The target is Sigma-70, region 4, from Micromonosporaceae.

Target sequence: MSRRDIFTDVAAILHPIPQPREAGDEDHEGFLEGRHQATEEQRQAEENLRLAWEEGGQDPLIGALAAARRAKEEAEQRIRELLAYGREFVQPRPYTLGDLAAAAGMSISGVRTAYGHRDADAVATATGGKPREWRAPDPDDGKAST

Starting binder, the first reference: SAPVEAMKAAIRRMLAAFFADPKLQPEHIVTFMNGFDSYLNRSSKYTPAEKEELIAFFREVMRPGLRARRPRKDASGAGGRLGRLLRRARR

Folding the sequences together gives this model.
């Protein structure tokens, strides 16, 4: 007989309990500690979802989706900034588009279009660095030396 | 303990400011509650019993703010879709 409900299910999605993948994994001290911590976080999340519904009328699924969307947006912004950093700030040569695309899980063309001036500005503010020459070339840039 | 009582005072101030914000949206609430639990779970300042006490206190101070922001639910909803899913008293 199941005693699960929507609050339990949503909390379990948000804080999955680690499962051993191989025999012996469950004996490792770090694994057991991580499992205990995840169990407590799941319980706490369930209690928060119930409280928000019972006292505030907040739907537990909609609320969890909104929180997950915010986390996704924050992660996407960080990816854009890291791409801008690797392409525009790293010396002496930028990271290759191929390496960045593989790490970010996107196509090479996706990397080229993923970030813009706003992302580079954010990186400059955060690191104190200066982007490489992504602005328009100086008209006499390099032609006099040939 | 003095650290626990200081944190309870901070919780009251923090929650008063949180619910007083006219831009507060319902989706901010779950994020805020989970964030506070995360902070306590990672803290080394409190014993496990003190963390449990503070989490329970946080939830109690949340209740009036949550009730004040409850959407107007007409009686035809009777708890709506979620209420129907949660009705289990008759086993």
């Amino acid at each position: 007989m199941s005693r699960r409900d929507i609050f339990t299910d949503v909390a379990a999605i948000l804080h999955p309990i680690p499962q051993p993948r191989e025999a012996g994994d469950e004996d490792h001290e770090g694994f057991l500690e991580g499992r205990h911590q995840a169990t407590e976080e799941q319980r706490q999340a369930e209690e928060n979802l119930r409280l928000a519904w019972e006292e505030g009328g907040q739907d537990p699924l909609i609320g969890a989706l909104a929180a997950a969307r915010r986390a996704k947006e924050e992660a996407e912004q960080r990816i854009r900034e890291l791409l801008a950093y690797g392409r525009e700030f790293v010396q002496p040569r930028p990271y290759t588009l191929g390496d960045l695309a593989a790490a970010a899980g996107m196509s090479i063309s996706g990397v080229r279009t993923a970030y813009g001036h706003r992302d580079a500005d954010a990186v400059a503010t955060a690191t104190g660095g200066k982007p490489r020459e992504w602005r328009a070339p100086d008209p006499d840039d390099g032609k006099a030396s040939t | 303990s003095a650290p626990v009582e200081a944190m309870k005072a901070a919780i009251r101030r923090m929650l008063a400011a949180f619910f007083a914000d006219p831009k507060l949206q319902p989706e901010h609430i779950v994020t805020f509650m989970n964030g506070f639990d995360s902070y306590l779970n990672r803290s080394s300042k409190y014993t496990p019993a003190e963390k449990e006490e503070l989490i329970a206190f946080f939830r109690e101070v949340m209740r009036p703010g949550l009730r004040a922001r409850r959407p107007r639910k007409d009686a035809s909803g009777a708890g709506g879709r979620l209420g129907r899913l949660l009705r289990r008293a008759r086993r």

Every structure here is a prediction, and every statement about binding is inferred from those predictions, not measured.

The first mutant carries Thr31→Asn in the binder's second helix, and computed binding holds about level. Threonine only grazes target Ala67, whereas asparagine rests against it. The closer contact brings no evident benefit, so threonine stays.

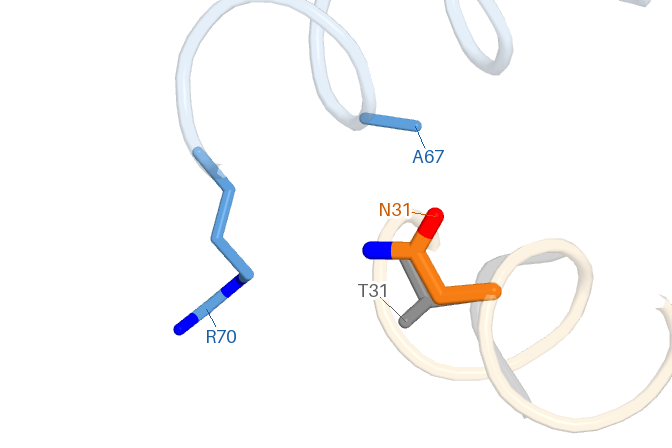
Thr31→Asn near target Ala67 and Arg70, with the old side chain gray, the new one orange and target residues blue. The close-ups each come from a single predicted structure, whose polar contacts are dashed; the discussion ignores those that don't recur across predictions.

With Arg59→Pro in the binder's third helix, computed binding goes down. The arginine lies against target Glu47 and Leu51, forms a salt bridge with that glutamate and hydrogen-bonds to target Asn48. The mutant has no reliable pose, but proline cannot supply those polar bonds and probably strains the helix as well.

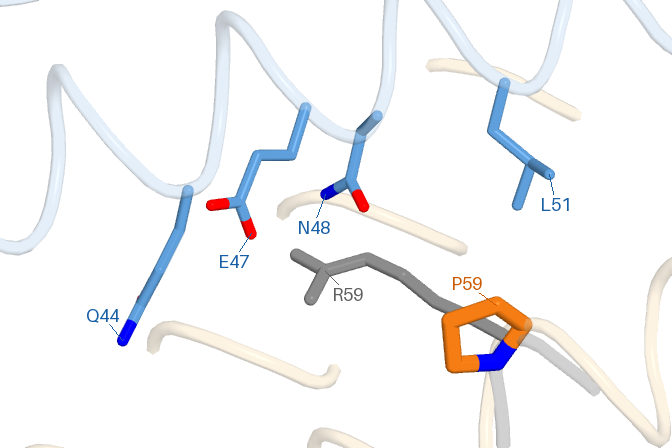
Arg59→Pro beside target Gln44, Glu47, Asn48 and Leu51.

Asp37→Pro, in the binder's second helix, also sends computed binding down. Aspartate hydrogen-bonds to target Asn48, while the proline mutant cannot be placed with confidence. Losing that bond may matter, as may losing the backbone NH that helps hold a helix together.

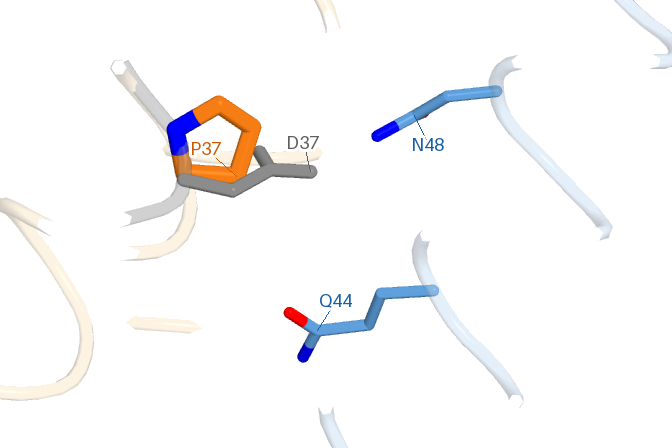
Asp37→Pro with target Gln44 and Asn48.

The mutation Leu66→Lys changes the binder's third helix, and computed binding goes down sharply. Leucine nestles against target Leu51, Ala52 and Glu55. No dependable pose emerges for lysine, whose charge would probably be costly to bury against this largely nonpolar patch.

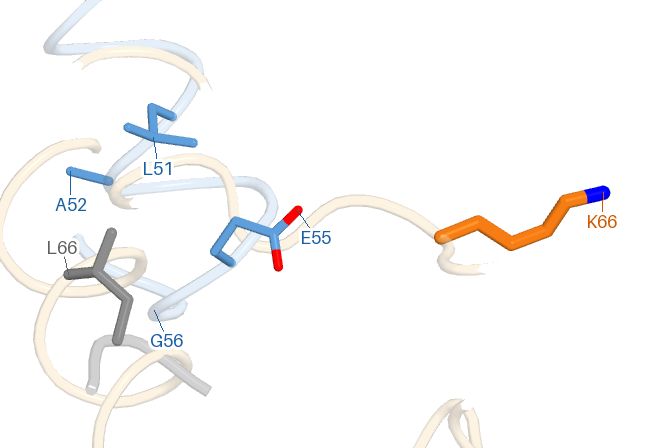
Leu66→Lys laid onto the reference pose, with target Leu51, Ala52, Glu55 and Gly56.

After Met33→Ile in the binder's second helix, computed binding goes down. Methionine lies across target Asn48 and Leu51, and the mutant's placement is uncertain. Both side chains are hydrophobic, so shape is the likelier issue: isoleucine branches near the backbone and lacks methionine's flexible reach.

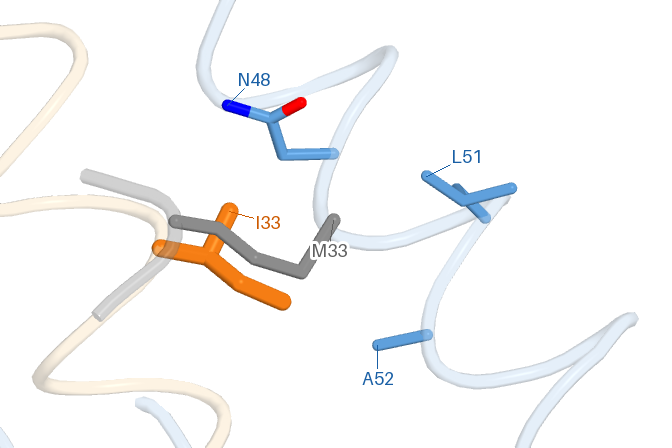
Met33→Ile near target Asn48, Leu51 and Ala52.

Glu27→Asp shortens a side chain early in the binder's second helix, and computed binding goes up. Glutamate touches target Ala66 and forms a salt bridge with target Arg70. Aspartate keeps both interactions and adds packing against target Ala67 and Arg70, suggesting that a shorter residue fits this surface more snugly. This mutant becomes the reference.

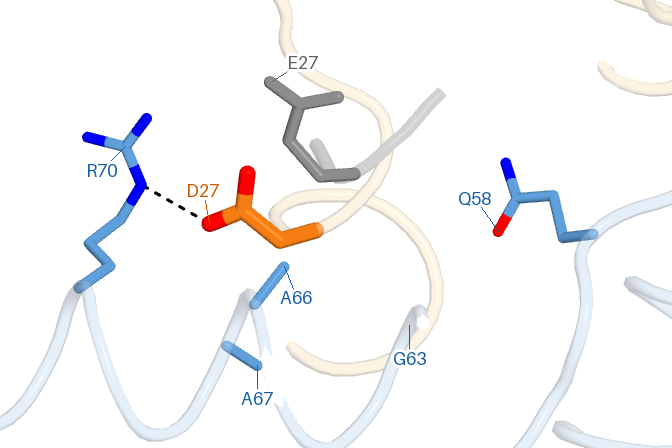
Glu27→Asp among target Gln58, Gly63, Ala66, Ala67 and Arg70.

Val30→Arg, about one turn further along the binder helix, drives computed binding far down. Valine makes a hydrophobic contact with target Leu49. The mutant yields no trustworthy pose, but a long, charged side chain is plausibly a poor match for a site occupied by a compact, nonpolar one.

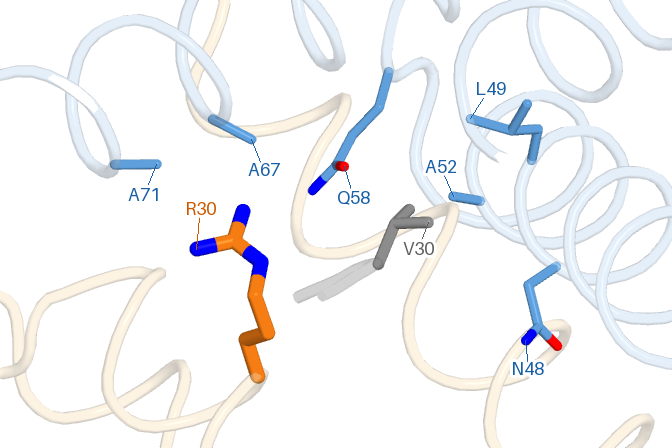
Val30→Arg laid onto the reference pose, with target residues including Asn48, Leu49 and Ala52.

With Asp27→Ser in the binder, computed binding is essentially unchanged. Serine still sits against target Ala66 and Ala67, but a hydrogen bond replaces the packing and salt bridge with target Arg70. Binder Gln25 gains a hydrogen bond to the same arginine. A short polar residue seems sufficient here even without a charge, though the reference keeps aspartate.

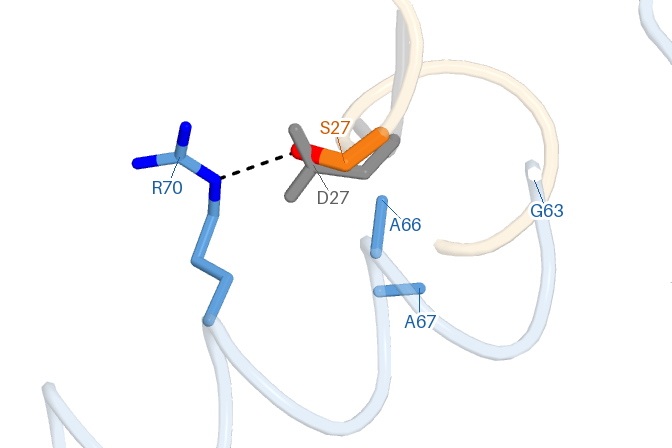
Asp27→Ser with target Gly63, Ala66, Ala67 and Arg70.

Arg69→Tyr, at the end of the binder's third helix, takes computed binding steeply down. The arginine only brushes target Gly56, and the tyrosine mutant has no well-defined pose. So slight a contact does not explain so large a loss.

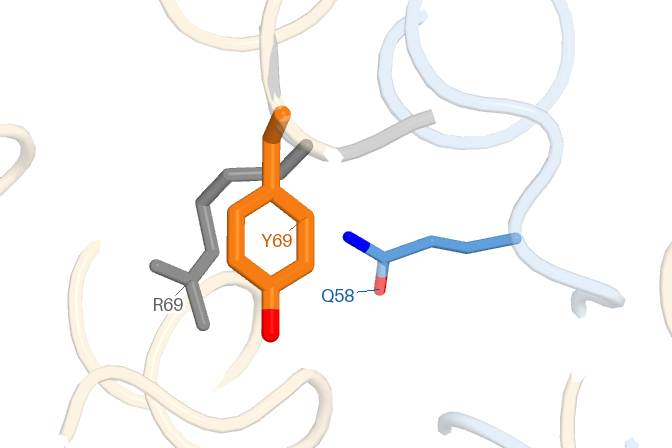
Arg69→Tyr near target Gln58.

When the binder's second helix takes Asp37→Asn, computed binding goes up. In the current reference, aspartate leans on target Gln44 and hydrogen-bonds to target Asn48, and asparagine does the same. The contacts do not account for the gain, although a neutral amide may be cheaper to shield from water than a carboxylate. Asn37 joins Asp27 in the reference.

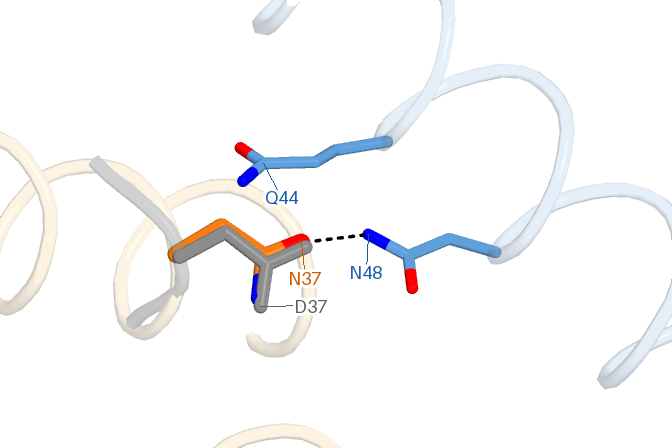
Asp37→Asn beside target Gln44 and Asn48.

Arg70→Ile alters the loop after the binder's third helix, and computed binding goes down. This binder arginine hydrogen-bonds to the backbone of target Trp53 and Glu54 and lies over target Gly56 and Gly57. Isoleucine retains only the Gly56 contact, and its lack of side-chain hydrogen-bond donors probably explains the loss.

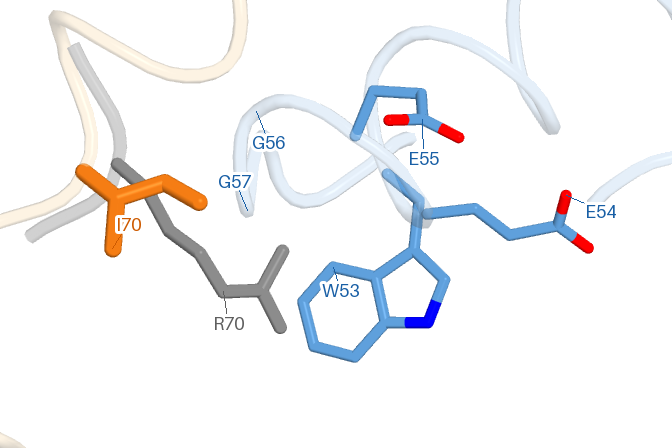
Binder Arg70→Ile with target Trp53, Glu54, Glu55, Gly56 and Gly57.

Ser76→Ala, in the binder's fourth helix, leaves computed binding about where it was. Neither residue makes a lasting contact with the target, so the hydroxyl appears dispensable. The mutation is not kept.

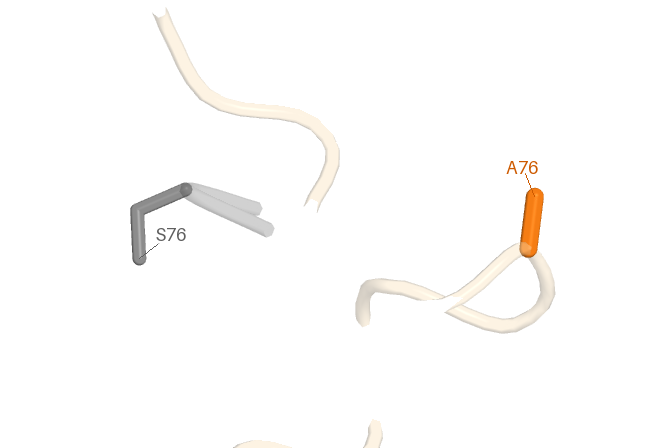
Ser76→Ala with the old binder laid onto the new pose and no target residue close enough to draw.

With Leu66→Arg in the binder's third helix, computed binding goes down a long way. Leucine contacts target Leu51 and Glu55 in this reference, while the mutant cannot be positioned reliably. Arginine could in principle pair with the glutamate, but as with lysine, a positive charge seems no substitute for hydrophobic packing.

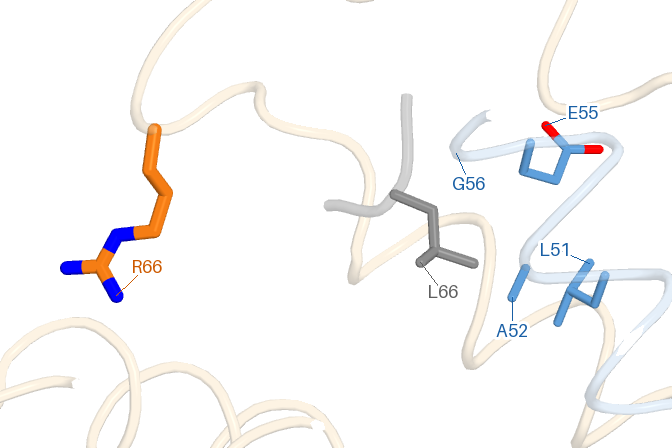
Leu66→Arg laid onto the reference pose, beside target Leu51, Ala52, Glu55 and Gly56.

Leu66→Ala trims the same binder position, and computed binding again goes down heavily. The pose is uncertain, but a methyl group is unlikely to cover target Leu51 and Glu55 as leucine does. Taken together, the three substitutions suggest that this site needs both nonpolar character and enough bulk.

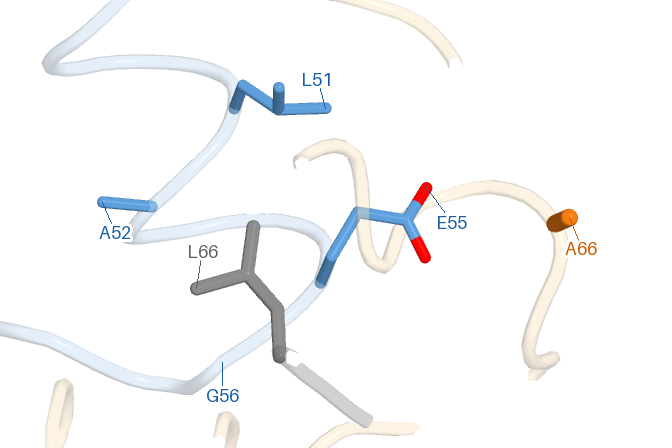
Leu66→Ala laid onto the reference pose, near target Leu51, Ala52, Glu55 and Gly56.

His28→Gln, in the binder's second helix, sends computed binding up by a large margin. Histidine both touches and hydrogen-bonds to target Arg70. Glutamine keeps only the packing, and binder Asp27 loses its contact with target Ala67. The flexible amide may be easier to accommodate than a rigid ring, but the contacts themselves do not explain the gain. Gln28 is carried into the new reference.

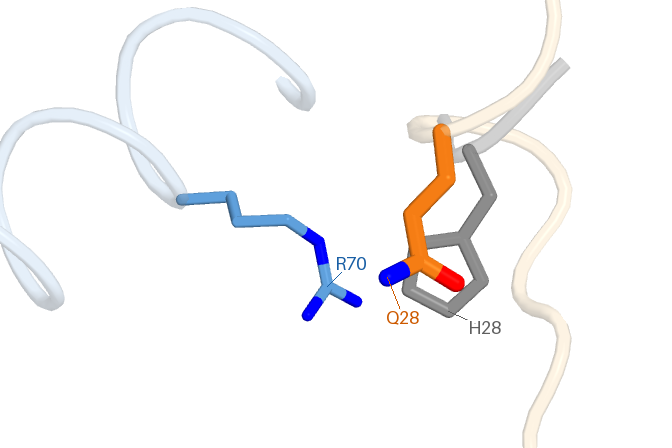
His28→Gln beside target Arg70.

After Asn34→Leu in the middle of that binder helix, computed binding goes down sharply. Asparagine rests on target Ala45 and hydrogen-bonds to target Asn48. Leucine keeps the first contact and reaches target Leu14, but cannot make the hydrogen bond.

Other contacts shift too. Binder Asp27 gains a salt bridge to target Arg69, and binder Val30 and Thr31 meet target Gly63 and Ala67, respectively. Binder Gln25 and Asp27 stop packing against target Arg70, and binder Pro26 loses its backbone hydrogen bond to target Gln58. The asparagine may therefore help to hold the whole helix in position.

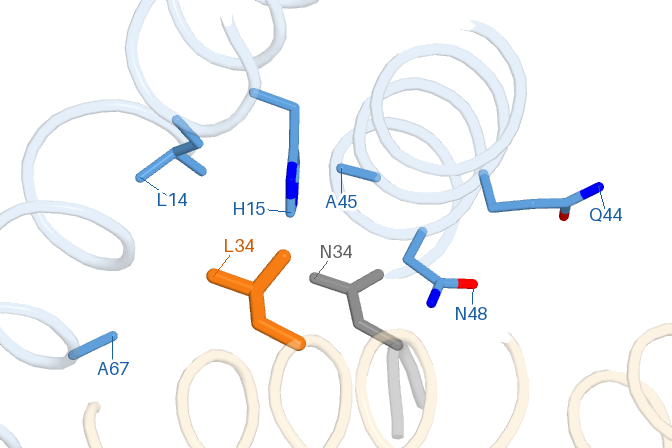
Asn34→Leu among target Leu14, His15, Gln44, Ala45, Asn48 and Ala67.

Asn34→Ser puts a small polar residue at the same binder position, and computed binding goes far down. Serine loses the packing on target Ala45 and merely skims target Asn48, without the hydrogen bond. Binder Gln25 also parts from target Arg70, and binder Leu66 from target Ala52. Polarity alone seems insufficient without the reach to make the bond.

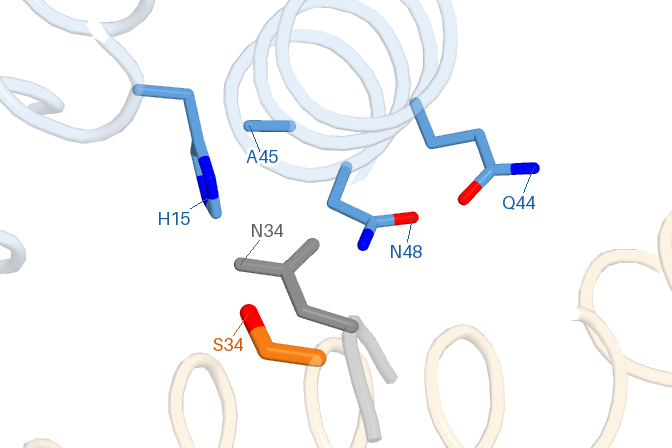
Asn34→Ser with target His15, Gln44, Ala45 and Asn48.

With Leu86→Phe in the binder's fourth helix, computed binding scarcely moves. Leucine touches target Phe7 and Trp53, whereas phenylalanine finds no consistent partner, which suggests that these contacts contribute little. Leucine remains in the reference.

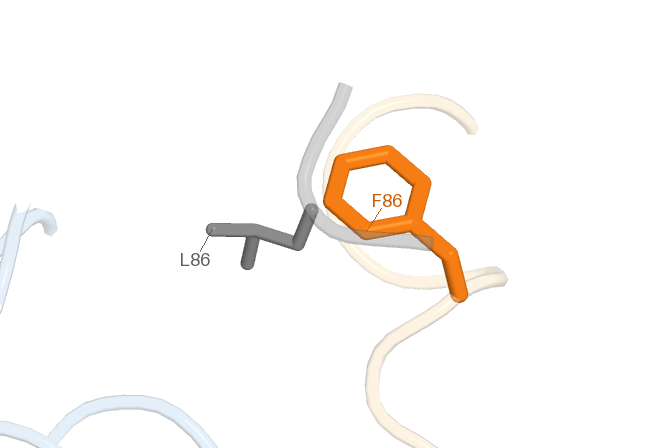
Leu86→Phe with the old binder laid onto the new pose and no target residue near enough to show.

Ala89→Arg, near the binder's C-terminus, keeps computed binding roughly steady. Neither side chain engages the target persistently, so the added charge probably faces solvent. The mutation is not adopted.

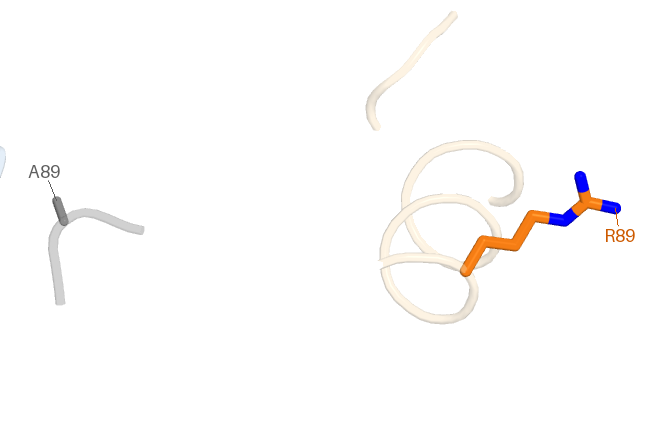
Ala89→Arg with the old binder laid onto the new pose and no target residue within drawing range.

The best design overall combines Glu27→Asp, His28→Gln and Asp37→Asn. Its computed binding is far above that of the starting binder, and its interface is predicted with confidence.

Final binder: SAPVEAMKAAIRRMLAAFFADPKLQPDQIVTFMNGFNSYLNRSSKYTPAEKEELIAFFREVMRPGLRARRPRKDASGAGGRLGRLLRRARR

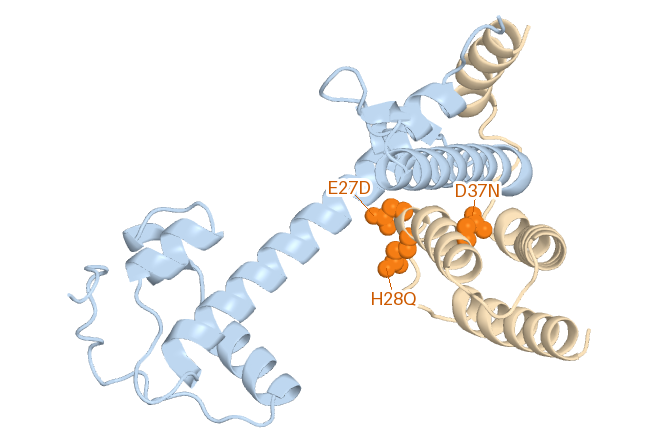
The whole final complex, with the target pale blue, the binder pale orange and the side chains that differ from the start as orange spheres.

The predictions favor a binder that surrounds target Asn48 with hydrogen-bonding partners: binder Asn34, Asn37 and Arg59. Position 34 appears to need asparagine's reach and polarity together, and position 37 does better as an amide than as an acid. Beside this polar center, target Leu49, Leu51 and Ala52 favor well-fitted nonpolar side chains, supplied by binder Val30, Met33 and Leu66. Near target Arg70, the preference is for a short polar residue at binder position 27, either aspartate or serine, and for glutamine over histidine at 28.

Binder arginines complete the modelled interface. Arg59 pairs with target Glu47, Arg63 and Arg67 (neither varied here) pair with target Glu55, and the binder's own Arg70 bonds to the backbone of target Glu54 and Glu55. Binder positions 31, 76, 86 and 89 tolerate the substitutions tried. The predictions disfavor proline at binder positions 37 and 59, long positive side chains at 30 and 66, alanine at 66, isoleucine at 33 and 70, tyrosine at 69, and replacements at 34 that give up the hydrogen bond to target Asn48.